Researcher: The target is a DUF5130 domain-containing protein from Actinoplanes, with this sequence: MTVGEVTPLEQPAEGPFSTRQLLRLDEALRIADQVTGLNFSIYLGELGEPLRAAAEELHHQTRDPQHAVLIAVSPNQRKLEIITGAEARKRISDRDAKLAGMSMAASFAGGDLAGGLLIGIDQLATHAGAA

The starting nanobody, numbered sequentially along its chain, is: QVQLQESGGGLVQAGGSLRLSCKASGITVSGARVTWYRQAPGKERELVALIKPDGSTKTVDSVKGRFTISRDNVQNTVYLEMNNLKPEDTAVYYCNAIGPKLMINYWGQGTQVTVSS

Predicted complex (target, then binder):
Amino acid sequence: MTVGEVTPLEQPAEGPFSTRQLLRLDEALRIADQVTGLNFSIYLGELGEPLRAAAEELHHQTRDPQHAVLIAVSPNQRKLEIITGAEARKRISDRDAKLAGMSMAASFAGGDLAGGLLIGIDQLATHAGAA
Amino acid sequence: QVQLQESGGGLVQAGGSLRLSCKASGITVSGARVTWYRQAPGKERELVALIKPDGSTKTVDSVKGRFTISRDNVQNTVYLEMNNLKPEDTAVYYCNAIGPKLMINYWGQGTQVTVSS
Repeated sequence: MTVGEVTPLEQPAEGPFSTRQLLRLDEALRIADQVTGLNFSIYLGELGEPLRAAAEELHHQTRDPQHAVLIAVSPNQRKLEIITGAEARKRISDRDAKLAGMSMAASFAGGDLAGGLLIGIDQLATHAGAA
Repeated sequence: QVQLQESGGGLVQAGGSLRLSCKASGITVSGARVTWYRQAPGKERELVALIKPDGSTKTVDSVKGRFTISRDNVQNTVYLEMNNLKPEDTAVYYCNAIGPKLMINYWGQGTQVTVSS
């Protein structure tokens, strides 16, 4: 959205999601945590290079990293990383994470960022199972 | 919709004080990491201070002992109390917030702080 009188340098970014989408994502994350006993989170934004290492650093900063599952999405860099802590990885295999990532990427390619994230959270939580 | 609104900037003489406010809506500051950044003309934006959801804070060495970040959960507002201001503190100050679960960076519009000699 362009503010009419100001030059193009930088405008405060509106979020990438509507209020309804934010509520749905927030609820999905809360339910995933409740069901699995893990700590699900989403990062959306630019990542430093190397991208995987940047995502791992974000994951390490989450609460209880050993049980944390981070979905890191960088739309501008066209990257998706799924980082699992050591305990979370015992319940969500690398193969499970890859499959969920492929499902999310397909939705992102279709222009449905929020829908893709909702699908990804659900698939990862399903693989993790009940706590 | 998430919005951050900075206020409290202005012109102040060296040695003076200002308190900046970052009032949030659409995001709860008690669950967010809230950071004050500043950017002087011709320079890169730099971190000044942050407060984490657990209440812990961090300030950069150049303002340590002079600036204090704090949070009012009832008003959903984060403050930057700036004391003993120096001309080198002159900059636009920006509020940034990121939640613990849905980690999207939200930015305010900035508030100008000018410290005269």

Modeller: Every structure here is a computed model of the complex, and every binding outcome is a prediction drawn from such models.

Researcher: What happens with leucine in place of Ile104 and lysine in place of Asn105, both in the binder's CDR3?

Modeller: Predicted affinity falls sharply, and the starting design remains the incumbent. Ile104 rests against the target's Pro16, Phe17 and Leu44, while Asn105 only grazes its Tyr43. The variant has no reliable placement, so either the altered hydrophobic shape or the added charge could be responsible.

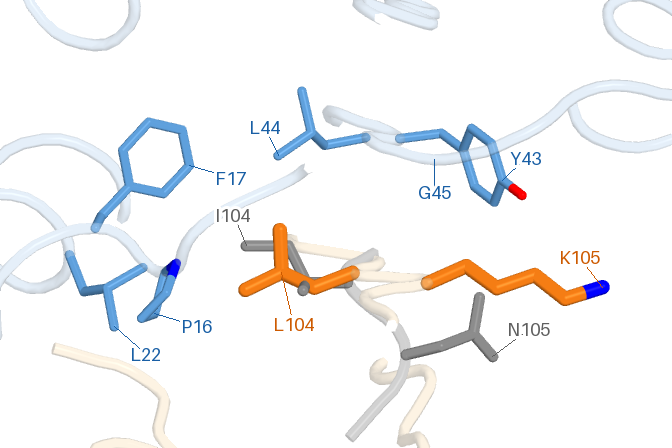
Leu104 and Lys105 near the target's Pro16, Phe17, Tyr43 and Leu44, with old side chains gray, new ones orange and target residues blue. Only one of the repeated predictions is pictured each time, with dashes for its possible hydrogen bonds; only those that persist from model to model count as bonds in the text.

Researcher: And lysine in place of Ile98 with glutamate in place of Leu102, also in CDR3?

Modeller: That design is predicted to bind much more weakly, with no dependable binding geometry. In the incumbent, Ile98 lies against the target's Tyr43, and Leu102 against its Leu25 and Ile42. Both substitutions put charge at nonpolar contacts, where shedding water is probably costly.

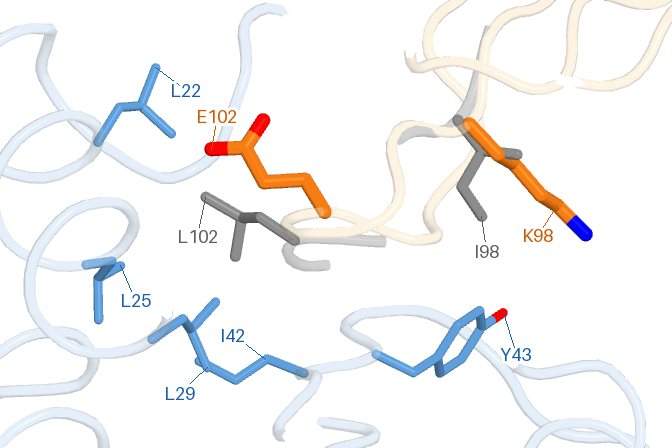
Lys98 and Glu102 laid onto the earlier design's pose, near the target's Leu25, Ile42 and Tyr43.

Researcher: What about arginine in place of both Lys52 in CDR2 and Met103 in CDR3?

Modeller: The pair is expected to reduce affinity. Position 52 makes no lasting contact either way. Met103 forms backbone hydrogen bonds with the target's strand residues Ile42 and Leu44, and leans on its Ile42 and Tyr43. Arg103 keeps all this and adds hydrogen bonds to the target's Thr62 and Leu58 backbone. Those bonds may not repay partly burying a charge, though Arg52 could also contribute.

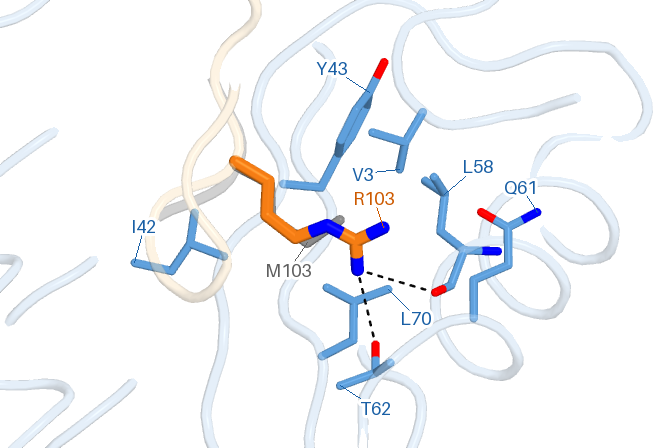
Arg103 among the target's Ile42, Tyr43, Leu58 and Thr62.

Researcher: How does isoleucine in place of Leu102 fare with proline in place of Met103?

Modeller: It is far inferior by the score, and its position on the target is uncertain. Isoleucine preserves the hydrophobic character of Leu102, but proline lacks the amide hydrogen that Met103 can offer the target's strand. That makes proline a suspect, though this design cannot separate the substitutions.

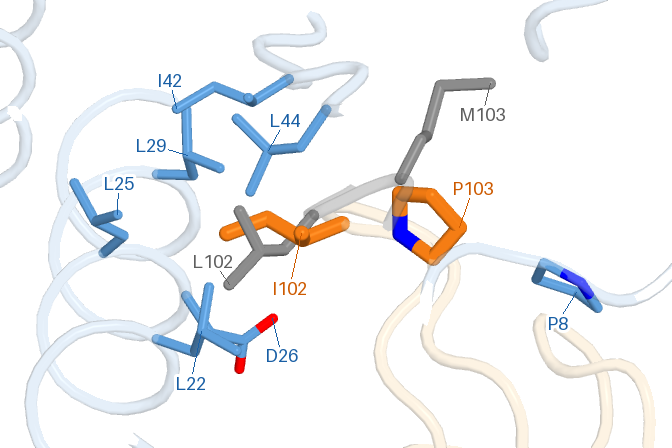
Ile102 and Pro103 near the target's Leu25, Ile42 and Leu44.

Researcher: Suppose we have phenylalanine in place of Leu102 and isoleucine in place of Met103?

Modeller: This is predicted to destabilize the complex greatly, and no trustworthy arrangement emerges. Both residues stay hydrophobic, so shape may be the problem. A ring could crowd leucine's site by the target's Leu25 and Ile42, or branched isoleucine could fit poorly where flexible methionine meets its Tyr43.

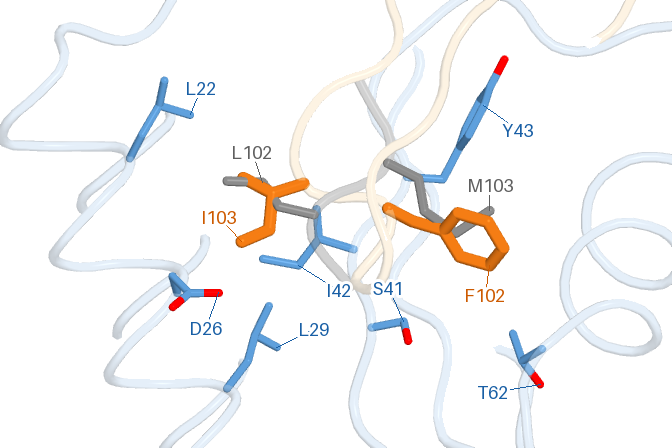
Phe102 and Ile103 near the target's Leu22, Leu29, Ile42 and Tyr43.

Researcher: What of serine in place of Leu102 and histidine in place of Tyr106, further along CDR3?

Modeller: Predicted affinity drops steeply, and the binder finds no convincing position. Tyr106 only brushes the target's Gly15 and Leu22. Small, polar serine seems the likelier cause, since it cannot cover the target's Leu25 and Ile42 as leucine does, but histidine's share is unknown.

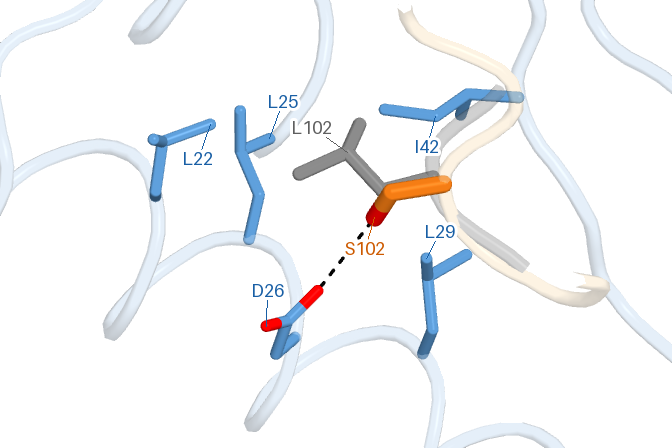
Ser102 beside the target's Leu22, Leu25 and Ile42.

Researcher: What does serine in place of Lys101 in CDR3 do alone?

Modeller: It is predicted to weaken binding. Lys101 runs along the target's Leu29, forms a salt bridge with its Asp33, and hydrogen-bonds to its Asn39 and Phe40 backbone. Serine retains only the backbone pairing with the target's Ile42, and the binder's Leu102 also loses touch with the target's Leu25. Lysine's reach and positive tip both appear useful.

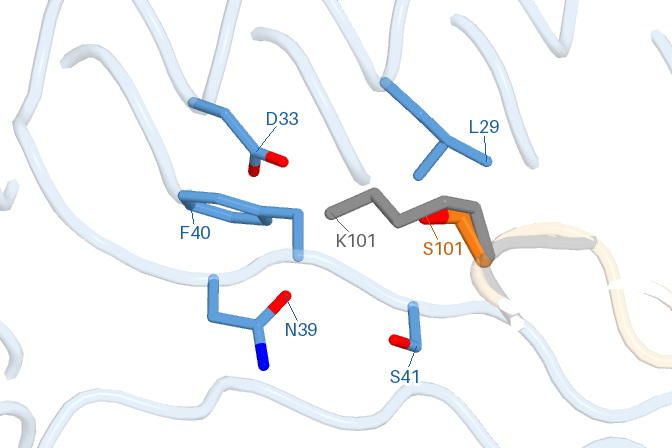
Ser101 near the target's Leu29, Asp33, Asn39 and Phe40.

Researcher: And glycine in place of Lys101 with alanine in place of Leu102?

Modeller: The expected loss of affinity is large, and the model cannot place the binder reliably. Glycine cannot form lysine's salt bridge, and alanine offers little to the target's Leu25 and Ile42. Glycine may also loosen the backbone that pairs with the target's strand.

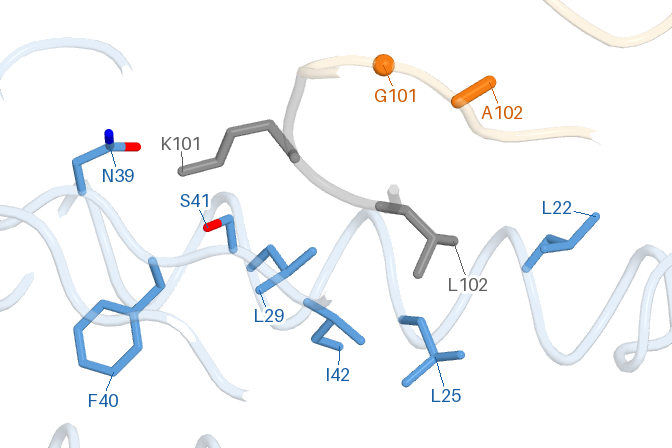
Gly101 and Ala102 laid onto the earlier design's pose, near the target's Leu25, Leu29, Asn39 and Ile42.

Researcher: How about proline in place of Met103 by itself?

Modeller: The complex is predicted to be far less stable, again with uncertain geometry. Proline alone is therefore enough for a large loss, probably because it disrupts the backbone pairing with the target's Ile42 and Leu44 and removes methionine's packing.

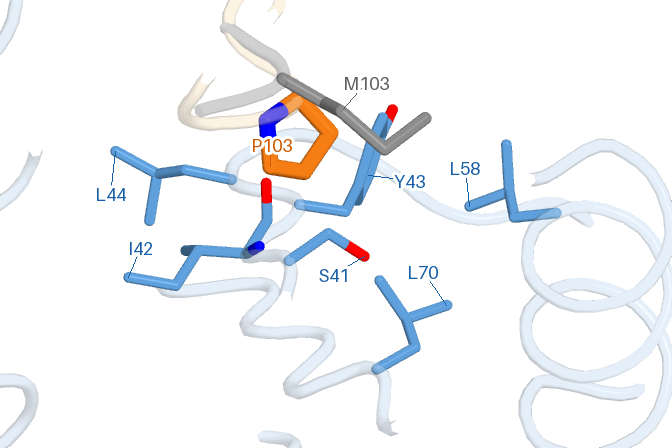
Pro103 laid onto the earlier design's pose, beside the target's Ile42, Tyr43 and Leu44.

Researcher: And isoleucine in place of Leu102 by itself?

Modeller: Predicted affinity rises, making this the new incumbent. The binder shifts, and Ile102 keeps the contacts with the target's Leu25 and Ile42 while also reaching its helix residues Leu22 and Asp26. Branching nearer the backbone apparently suits this space between helix and strand. Its earlier pairing with proline concealed the benefit.

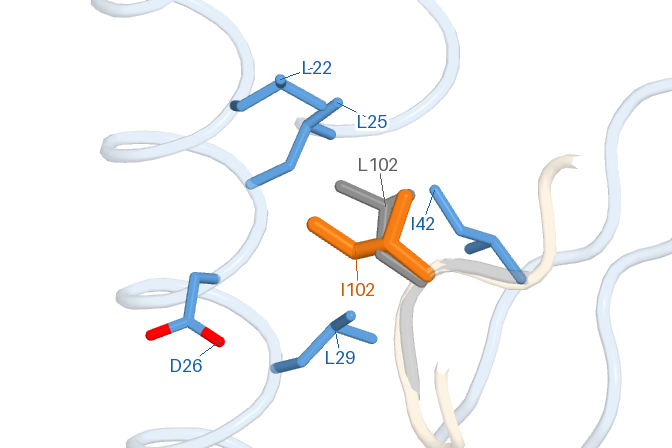
Ile102 among the target's Leu22, Leu25, Asp26 and Ile42.

Researcher: On that incumbent, what about methionine in place of Ile98 and aspartate in place of Pro100, both in CDR3?

Modeller: Together they are expected to enhance affinity, and both carry forward. Met98 meets the target's Tyr43 as isoleucine does, and Asp100, like proline, only skims its Ser41. The binder's Met103 gains contact with the target's Thr62, while its framework Gln1 loses a backbone hydrogen bond to the target's Thr19. These changes don't clearly explain the gain or assign it to either substitution.

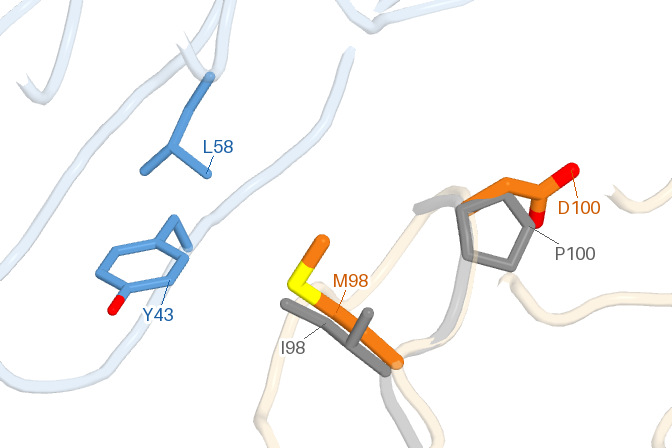
The Met98 and Asp100 substitutions, with the target's Tyr43 and Leu58.

Researcher: What comes of tyrosine in place of Ile102 and threonine in place of Ile104?

Modeller: Predicted binding is much weaker, so the incumbent stands. The binder shifts, and Tyr102 lies along the target's helix, hydrogen-bonding to the backbone of Leu22 and Asp26, but leaves its Ile42. Whereas Ile104 sits against the target's Phe17 and Leu44, threonine scarcely reaches Leu44, and the binder's Met103 loses its backbone bond to that residue. New contacts, including a salt bridge from the binder's Asp100 to the target's Arg63, apparently cannot offset the weaker grip on the strand.

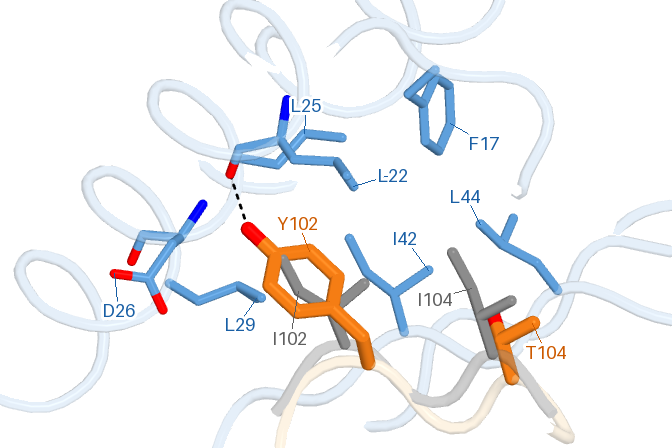
Tyr102 and Thr104 with the target's Phe17, Leu22, Asp26, Ile42 and Leu44.

Researcher: And aspartate in place of Lys101 with lysine in place of Tyr106?

Modeller: By the score this is far inferior, and no credible placement appears. Tyr106 has no persistent target contact in the incumbent. Reversing the charge at 101 would plausibly turn attraction to the target's Asp33 into repulsion, though Lys106 may play a part.

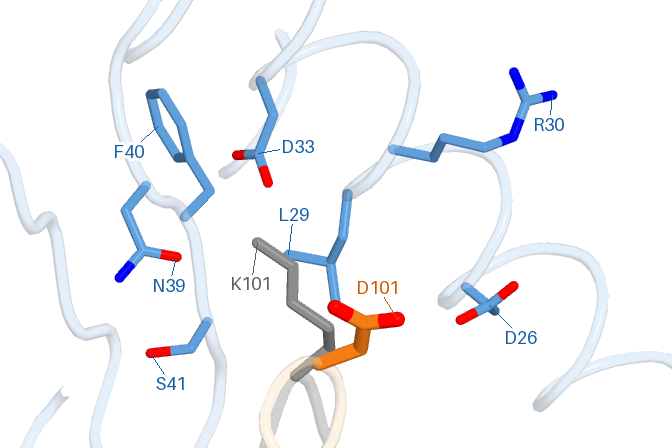
Asp101 near the target's Leu29, Asp33 and Asn39.

Researcher: What about tyrosine in place of Ile102 with tryptophan in place of Met103?

Modeller: Affinity is predicted to fall a long way, leaving the geometry unresolved. In the incumbent, Ile102 fits between the target's helix and strand, and Met103 nestles against its Ile42, Tyr43, Leu58 and Thr62. Adjacent aromatic rings may be too bulky for these sites.

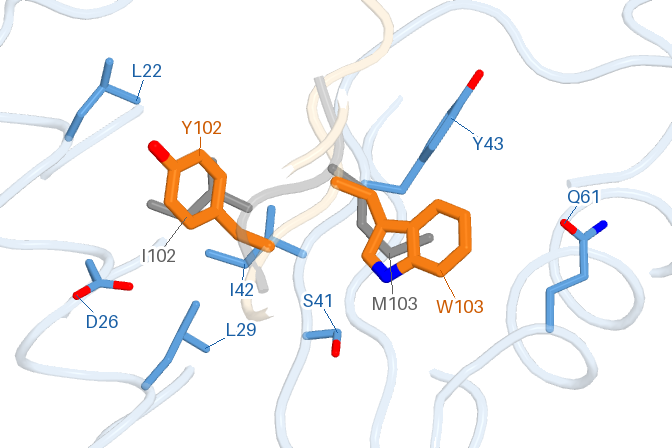
Tyr102 and Trp103 near the target's Leu22, Asp26, Ile42 and Tyr43.

Researcher: And in CDR2, serine in place of Pro53 with tyrosine in place of Lys58?

Modeller: This design is predicted to bind more tightly and becomes the incumbent. Neither position contacts the target steadily, before or after. The binder's Gln1 regains its bond to the target's Thr19 and Ile102 reaches the target's Leu29, while Met103 loses the target's Thr62. The effect may be indirect, and the contacts don't establish its cause.

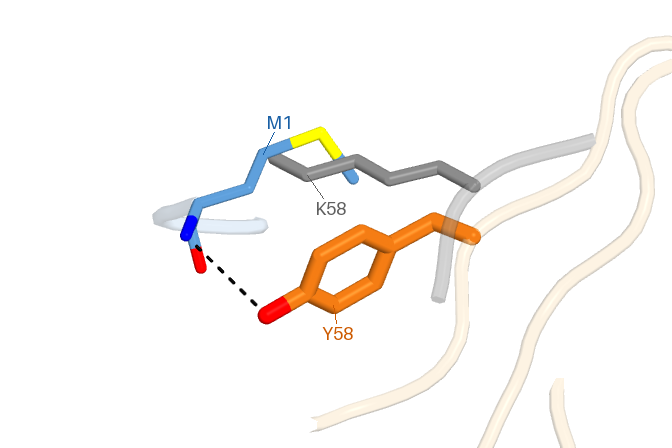
Tyr58 shown with the target's Met1.

Researcher: Which design is best overall?

Modeller: This incumbent, which has a confidently modelled interface and is predicted to bind far more tightly than the start. It carries Ser53, Tyr58, Met98, Asp100 and Ile102: QVQLQESGGGLVQAGGSLRLSCKASGITVSGARVTWYRQAPGKERELVALIKSDGSTYTVDSVKGRFTISRDNVQNTVYLEMNNLKPEDTAVYYCNAMGDKIMINYWGQGTQVTVSS

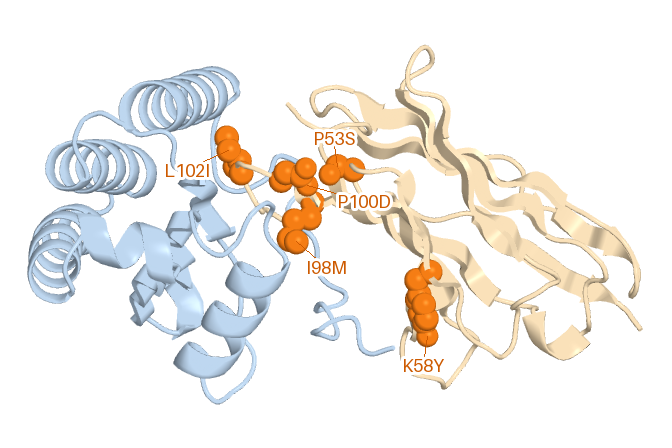
The final complex, with the target pale blue, the binder pale orange and side chains that differ from the start as orange spheres.

Researcher: What does this target want from a binder?

Modeller: The predictions favor a CDR3 whose backbone, at positions 101 and 103, pairs with the target's strand at Ile42 and Leu44. They favor long, positive lysine at 101 for the target's Asp33, and isoleucine at 102 between its helix and Ile42. Flexible methionine at 103 and a nonpolar residue at 98 suit the target's Tyr43, while isoleucine at 104 covers its Pro16, Phe17 and Leu44. Around this core, the binder's Gln1, Arg33, Arg45 and Leu47 meet the target's Thr19, Gln61, Leu9 and Val3, respectively.

The clearest things to avoid are proline at 103 and shortening Lys101 to serine. Paired substitutions also argue, less directly, against negative charge at 101, small, charged or aromatic residues at 102, and charged, bulky or branched ones at 103. Extra hydrogen bonds do not guarantee higher predicted affinity, so the predictions favor preserving the strand pairing and its close hydrophobic fit first.